# Side-chain replacements in a minibinder against FabZ

The target is FabZ from the PVC group of bacteria, a 3-hydroxyacyl-ACP dehydratase of fatty acid synthesis.

Target sequence: MELPVFANVYNKSGEELLPHRPPFLFVDTLISADETGALGEYTYTEEKNSFFKGHFPDFPVVPGVVLVESMAQVAGAALVARNALGGKDKTASFLLAAVENARFRRPVRPGDKLVTVVNYVRLRPKLGVFALKGYVGDELAAECEVKCVLGEKDK

Starting binder, 87 residues: MRELSDDEKALAAIPLGIHAAFDKALLEEPDEPVNKKYAGLYMASFAYVLNGGSIEDVKKVFEDAEKEGLSDDEFIEKVGEFLLKNR

Predicted complex (target, then binder):
Amino acid sequence: MELPVFANVYNKSGEELLPHRPPFLFVDTLISADETGALGEYTYTEEKNSFFKGHFPDFPVVPGVVLVESMAQVAGAALVARNALGGKDKTASFLLAAVENARFRRPVRPGDKLVTVVNYVRLRPKLGVFALKGYVGDELAAECEVKCVLGEKDK
Amino acid sequence: MRELSDDEKALAAIPLGIHAAFDKALLEEPDEPVNKKYAGLYMASFAYVLNGGSIEDVKKVFEDAEKEGLSDDEFIEKVGEFLLKNR
């Protein structure tokens, strides 16, 4: 299966684009984006993600809430990269407000790279509605629709 | 340390329920959809209270938005804007 390629290639780190920081930053790279969607990725490891110690010691898996947050962060990163949110003197701010039709098709484990495809359902000045699909290799691992409240803060 | 009110205890339980629902889907029901319509609003409300915010402020924002008869998107925008500003 080939993943979609969006017109604008950015290859920017999540740290460049998002206000989040480890341990709550779940985007390594925003690869590409355009007016229809975005592509980003994040590799989970025991070194980066201490939640594996407790979730679960004998069966390490990424919690479902973390998968949803990771995929939503790709959507936020894309808005920043495309100058749709944030700017010279403003920092983008995001609130993941709603999660609908979330399905978790397979576990995501230490060492897995989650590749997130974002498609815009609706985008308004203060609200984004995104369809999210996360893949590990050729396998769909997670999918959902999210609504995010969008804001800006002065730097 | 002050003791939490019954309303504050009830609010604190919501994030645990959301996490449990997603884990149940992940571990037991891979094809079944999970819907948590206001999940992030509740989690942000809990964070607001933990950081010293008033549970009464949270109750008022939700109540005011409910009285207006807003669409789901409008409700999320109104409540979420309050929570983003006070984060």

The site on the target spans a strand (Ser93 to Glu100), the following loop around Phe104, a nearby surface including His55, Phe56 and Val65, and a basic patch of Arg122, Arg124 and Lys147.

All structures and outcomes here came from prediction, and none was measured at the bench. A script chose the binder replacements, and each design was compared with the best so far, called the working design.

## Design 1: p.Phe22Tyr and p.Gly69Ala

In the binder's first helix, Phe22 lay against target Gly64, Val65, Val99 and Phe104. Gly69, in a loop, had no stable contact. The pair was predicted to strengthen binding and gave the new working design.

Tyr22 kept those partners except Val99, while Ala69 stayed off the target. Binder Lys37 gained a backbone hydrogen bond to target Val99 and a salt bridge to Glu100, though neighbouring contacts were lost. Tyrosine preserves the ring and alanine restricts the backbone, so either might have helped.

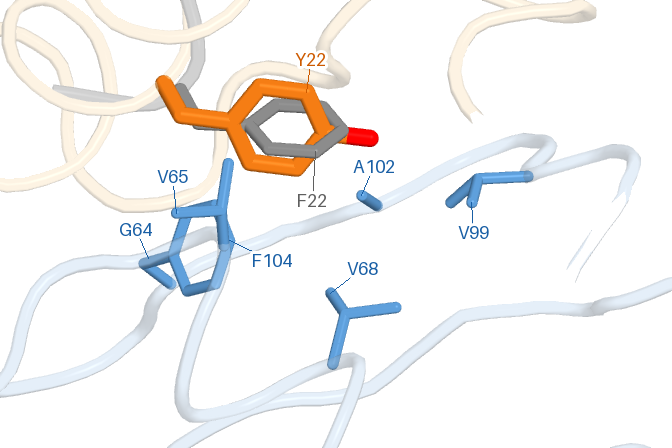
Binder p.Phe22Tyr near target Gly64, Val65 and Phe104, with the old side chain gray, the new one orange and target residues blue. Each close-up shows one of several predicted models, with close polar atoms joined by dashes; some don't hold up in repeat predictions, and the text doesn't count them.

## Design 2: p.Leu16Met and p.Leu26Val

Both sit in the first helix, where Leu16 had no lasting target contact and Leu26 touched target Pro63 and Phe104. The modelled interface improved, and both replacements were kept.

Met16 made no steady contact either. The shorter Val26 retained only Phe104, which binder Ala25 now also touched. The helix may have settled better against that ring, but neither replacement can be credited alone.

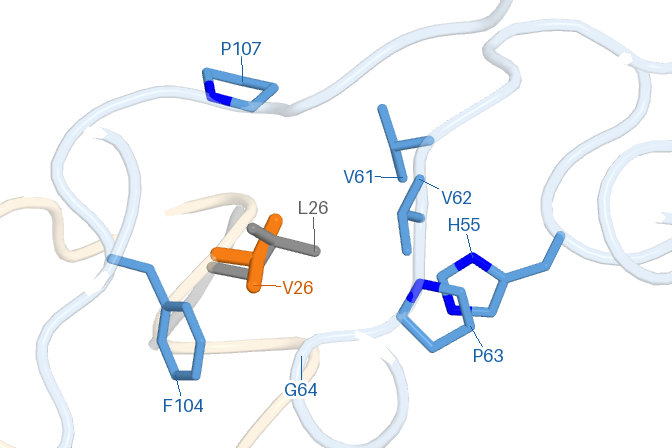
Binder p.Leu26Val near target Pro63 and Phe104.

## Design 3: p.Pro15Val

Pro15, also in the first helix, had no consistent contact with the target. Its replacement outperformed the working design in silico by a wide margin and was carried forward.

Val15 was equally detached, so contacts do not explain the gain. Proline lacks the amide hydrogen used in helical hydrogen bonding, and removing it may have steadied the helix that presents binder residues 22 to 27.

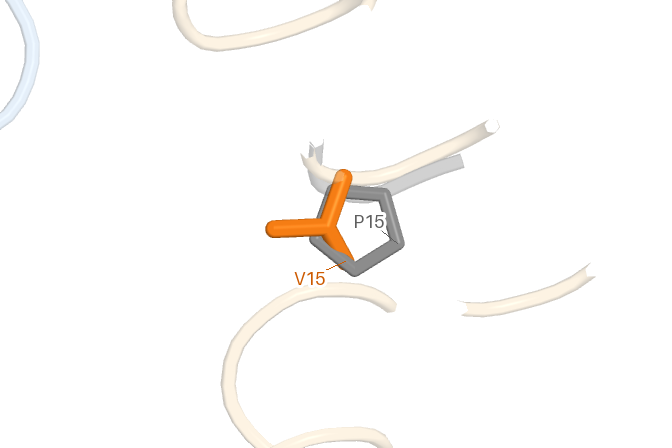
Binder p.Pro15Val, with no target residue near enough to be drawn.

## Design 4: p.Pro33Asp

Pro33, in the loop after the first helix, rested on target Asn101 and Arg103. Predicted binding was essentially unchanged, and the working design stood.

Asp33 touched only Asn101 and formed no salt bridge with Arg103. The proline's packing there appeared dispensable.

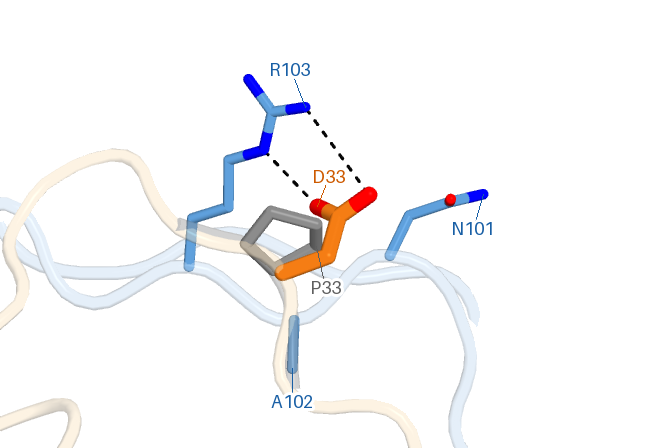
Binder p.Pro33Asp beside target Asn101, Ala102 and Arg103.

## Design 5: p.Arg87Lys

The binder's terminal Arg87 hydrogen-bonded to the backbone of target Phe94. With lysine, the design performed about equally in silico and was not adopted.

Lys87 only grazed target Phe94 and Lys153. The lost hydrogen bond probably contributed little, as is common at a flexible chain end.

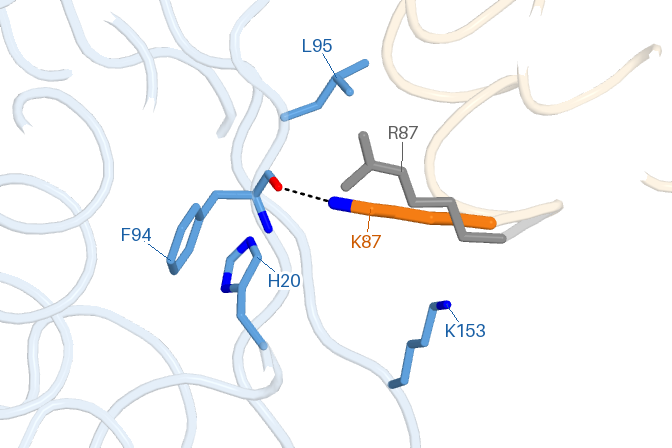
Binder p.Arg87Lys near target Phe94 and Lys153.

## Design 6: p.Tyr22Gln and p.Glu32Asp

Tyr22 covered target Gly64, Val65 and Phe104, while loop residue Glu32 brushed Ala102 and Arg103. The modelled interface deteriorated sharply, and the pair was discarded.

Gln22 kept only Val65, Asp32 had no steady partner, and binder Val34 lost its backbone hydrogen bond to target Ala102. Removing a ring from a nonpolar surface is the likelier cause, although the loop change may have contributed.

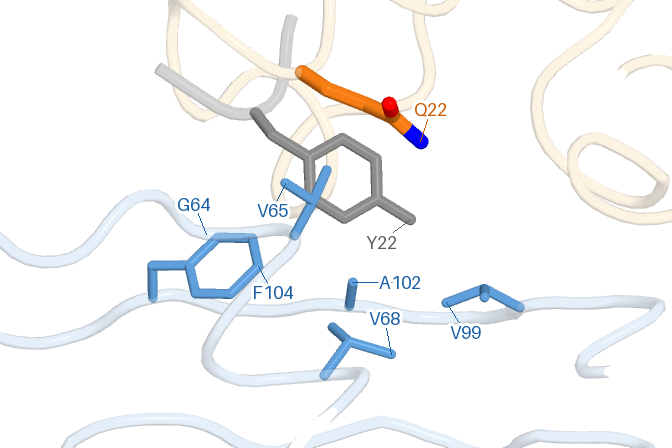
Binder p.Tyr22Gln near target Gly64, Val65 and Phe104.

## Design 7: p.Asp73Tyr and p.Leu83Asp

In the fourth helix, Asp73 formed salt bridges with target Arg122, Arg124 and Lys147 and touched Leu127. Leu83 leaned on target Leu95. Together the replacements were predicted to weaken binding greatly, and they were dropped.

Tyr73 lay across the basic patch and reached Val129 but could not pair with the charges. Asp83 lost Leu95. Either removing an acid from a basic patch or putting one beside a leucine could account for the decline.

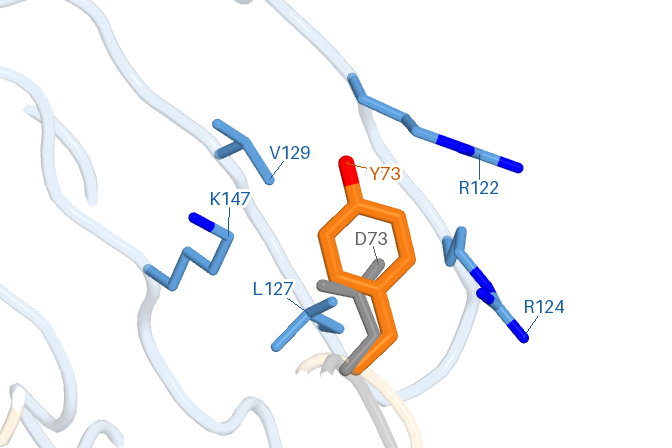
Binder p.Asp73Tyr among target Arg122, Arg124, Leu127 and Lys147.

## Design 8: p.Val26Leu and p.Glu32Lys

Val26 touched target Phe104, and Glu32 lay at the fringe of Ala102 and Arg103. The modelled interface held about level, so the working design remained.

Leu26 still met Phe104, and Lys32 stayed marginal. Unless the effects cancelled, position 26 accepts either aliphatic residue and the charge at 32 matters little. This also cautions against crediting valine for design 2.

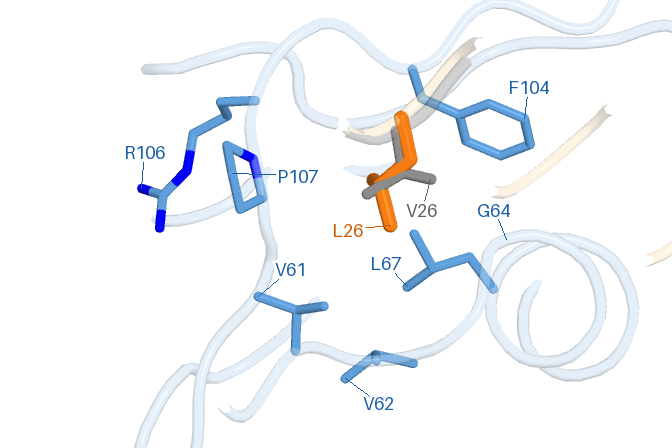
Binder p.Val26Leu near target Val62, Gly64 and Phe104.

## Design 9: p.Ala25Leu and p.Leu27Phe

Near the end of the first helix, Ala25 touched target Phe104, and Leu27 nestled against Phe56 and Phe59. This design underperformed badly in silico and was set aside.

Leu25 kept Phe104, while Phe27 held Phe56 but exchanged Phe59 for Val61. Binder Tyr22 gained target Val68 and Val99. The extra bulk may have shifted the helix into a poorer fit, with either residue responsible.

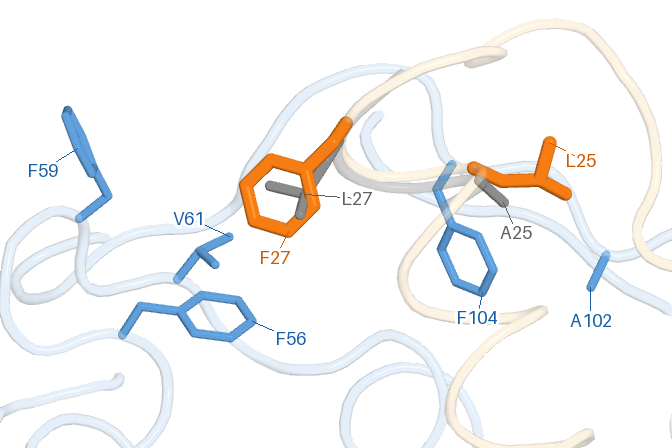
Binder p.Leu27Phe and p.Ala25Leu near target Phe56, Phe59, Val61 and Phe104.

## Design 10: p.Tyr22His and p.Asp31Gln

Tyr22 sat on target Gly64, Val65 and Phe104. Loop residue Asp31 made a backbone hydrogen bond to target Arg103 and a salt bridge with Arg105. The pair was predicted to weaken binding and was not kept.

His22 retained the tyrosine's partners, but Gln31 merely skimmed Arg103, and binder Pro30 lost target Arg105. The loosened loop is a plausible cause, though histidine's smaller, more polar ring may also have cost something.

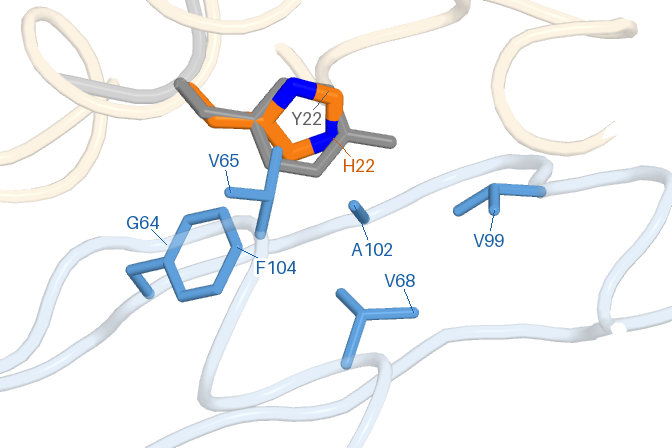
Binder p.Tyr22His near target Gly64, Val65 and Phe104.

## Design 11: p.Val26Ser and p.Gly80Ser

Val26 rested on target Phe104, while Gly80, in the fourth helix, scarcely reached Leu95 and Val149. The modelled interface deteriorated markedly, and neither replacement was retained.

Ser26 still touched Phe104, and Ser80 pressed on Val149. Binder Leu27 slipped from target Phe59 to Val61, and binder Glu81 lost its salt bridge with target Lys126. Both hydroxyls faced nonpolar groups, probably a poor match.

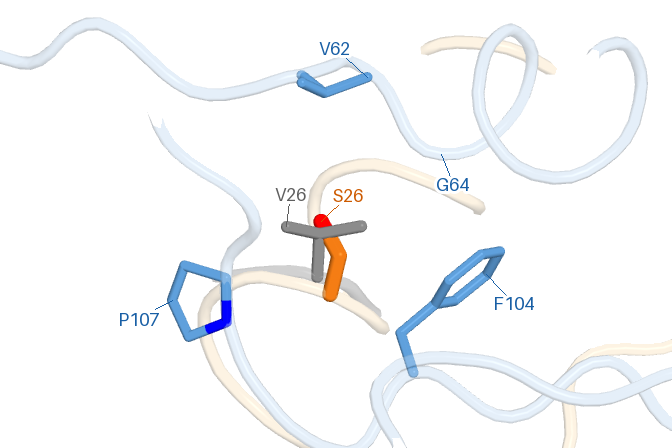
Binder p.Val26Ser near target Val62 and Phe104.

## Design 12: p.Leu27Phe and p.Ala39Arg

Leu27 contacted target Phe56 and Phe59, and Ala39, in the second helix, lightly touched Ala97. The combination was predicted to weaken binding severely and was rejected.

Phe27 met His55, Phe56 and Val61, again losing Phe59. Arg39 hydrogen-bonded to the Val65 backbone and lay among Val65, Val68 and Val99, where burying a charge could be costly. Phe27 had now featured in two large declines, but never alone.

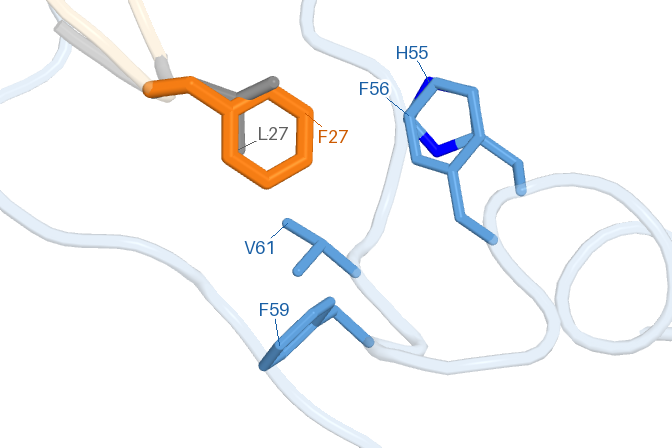
Binder p.Leu27Phe near target His55, Phe56, Phe59 and Val61.

## Design 13: p.Val26Ser

Here Val26, the neighbour of target Phe104, was replaced by itself. The design underperformed in silico, leaving the working design in place.

Ser26 still reached Phe104, but binder Leu27 again lost target Phe59. Unlike valine or leucine, serine probably offers too little nonpolar surface to seat this end of the helix. The steeper decline in design 11 suggests that p.Gly80Ser added its own penalty.

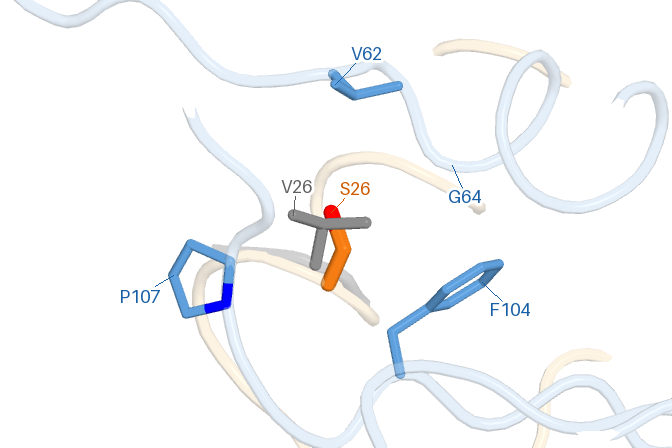
Binder p.Val26Ser beside target Gly64, Phe104 and Pro107.

## Design 14: p.Asp23His and p.Pro30Tyr

Asp23, in the first helix, touched and hydrogen-bonded to target His55. Loop residue Pro30 lay against target Arg105. The modelled interface deteriorated substantially, so the pair was abandoned.

His23 kept a hydrogen bond to His55 but packed against Phe56 instead. Tyr30 left Arg105 and only grazed Phe104, while binder Glu29 gained target Arg106 and Pro107. Losing the acid or rearranging the loop could each explain the result.

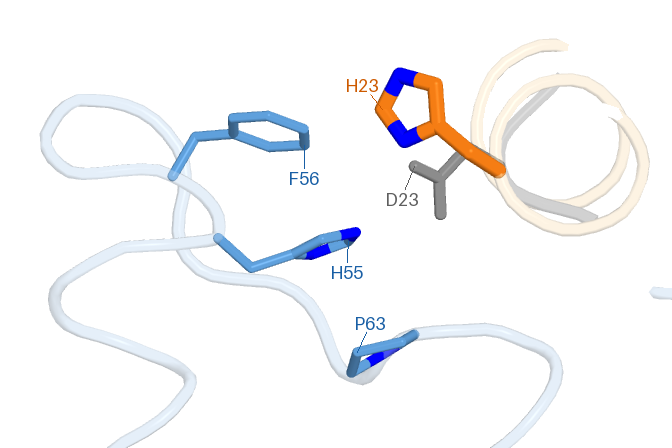
Binder p.Asp23His near target His55, Phe56 and Pro63.

## Design 15: p.Glu29Thr and p.Val34Leu

In the same loop, Glu29 had no regular partner. Val34 touched target Phe104 and shared a backbone hydrogen bond with Ala102. Predicted binding stayed about the same, and the working design was retained.

Thr29 reached Phe104 and Arg105. Leu34 shifted its packing to Ala102 and added backbone bonding with Asn101. However, binder Pro30 lost its contact with target Arg105, and Asp31 lost its salt bridge, so gains and losses may have balanced.

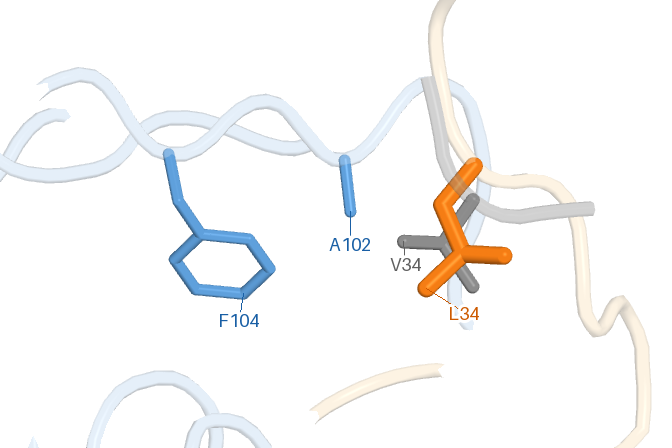
Binder p.Val34Leu beside target Ala102 and Phe104.

## What the predictions favor

Design 3 was the best overall and far outperformed the start in silico. It carried p.Pro15Val, p.Leu16Met, p.Phe22Tyr, p.Leu26Val and p.Gly69Ala.

Final binder: MRELSDDEKALAAIVMGIHAAYDKAVLEEPDEPVNKKYAGLYMASFAYVLNGGSIEDVKKVFEDAEKEALSDDEFIEKVGEFLLKNR

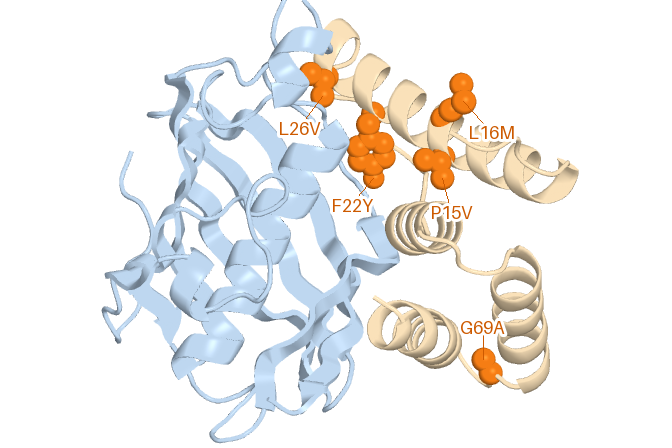
The final complex, with the target pale blue, the binder pale orange and side chains differing from the start as orange spheres.

The predictions favored a first helix without proline at 15, carrying an aromatic ring at 22 for target Gly64, Val65 and Phe104. They also favored valine or leucine at 26 for target Phe104, and leucine at 27 for Phe56 and Phe59.

The best model paired binder Asp23 with target His55, Asp31 with Arg105, and Asp73 with the basic patch. Binder residues 34, 37, 40 and 41 made backbone hydrogen bonds along target Ala97 to Ala102, and binder Leu83 and Leu84 covered target Leu95. Positions 32, 33 and 87 appeared tolerant of the replacements tried.

Serine at 26 was the clearest thing to avoid. Evidence from paired replacements also argued, less firmly, against glutamine at 22, extra bulk at 25, 27, 39 or 80, a charge at 83, and losing the acids at 23 or 73.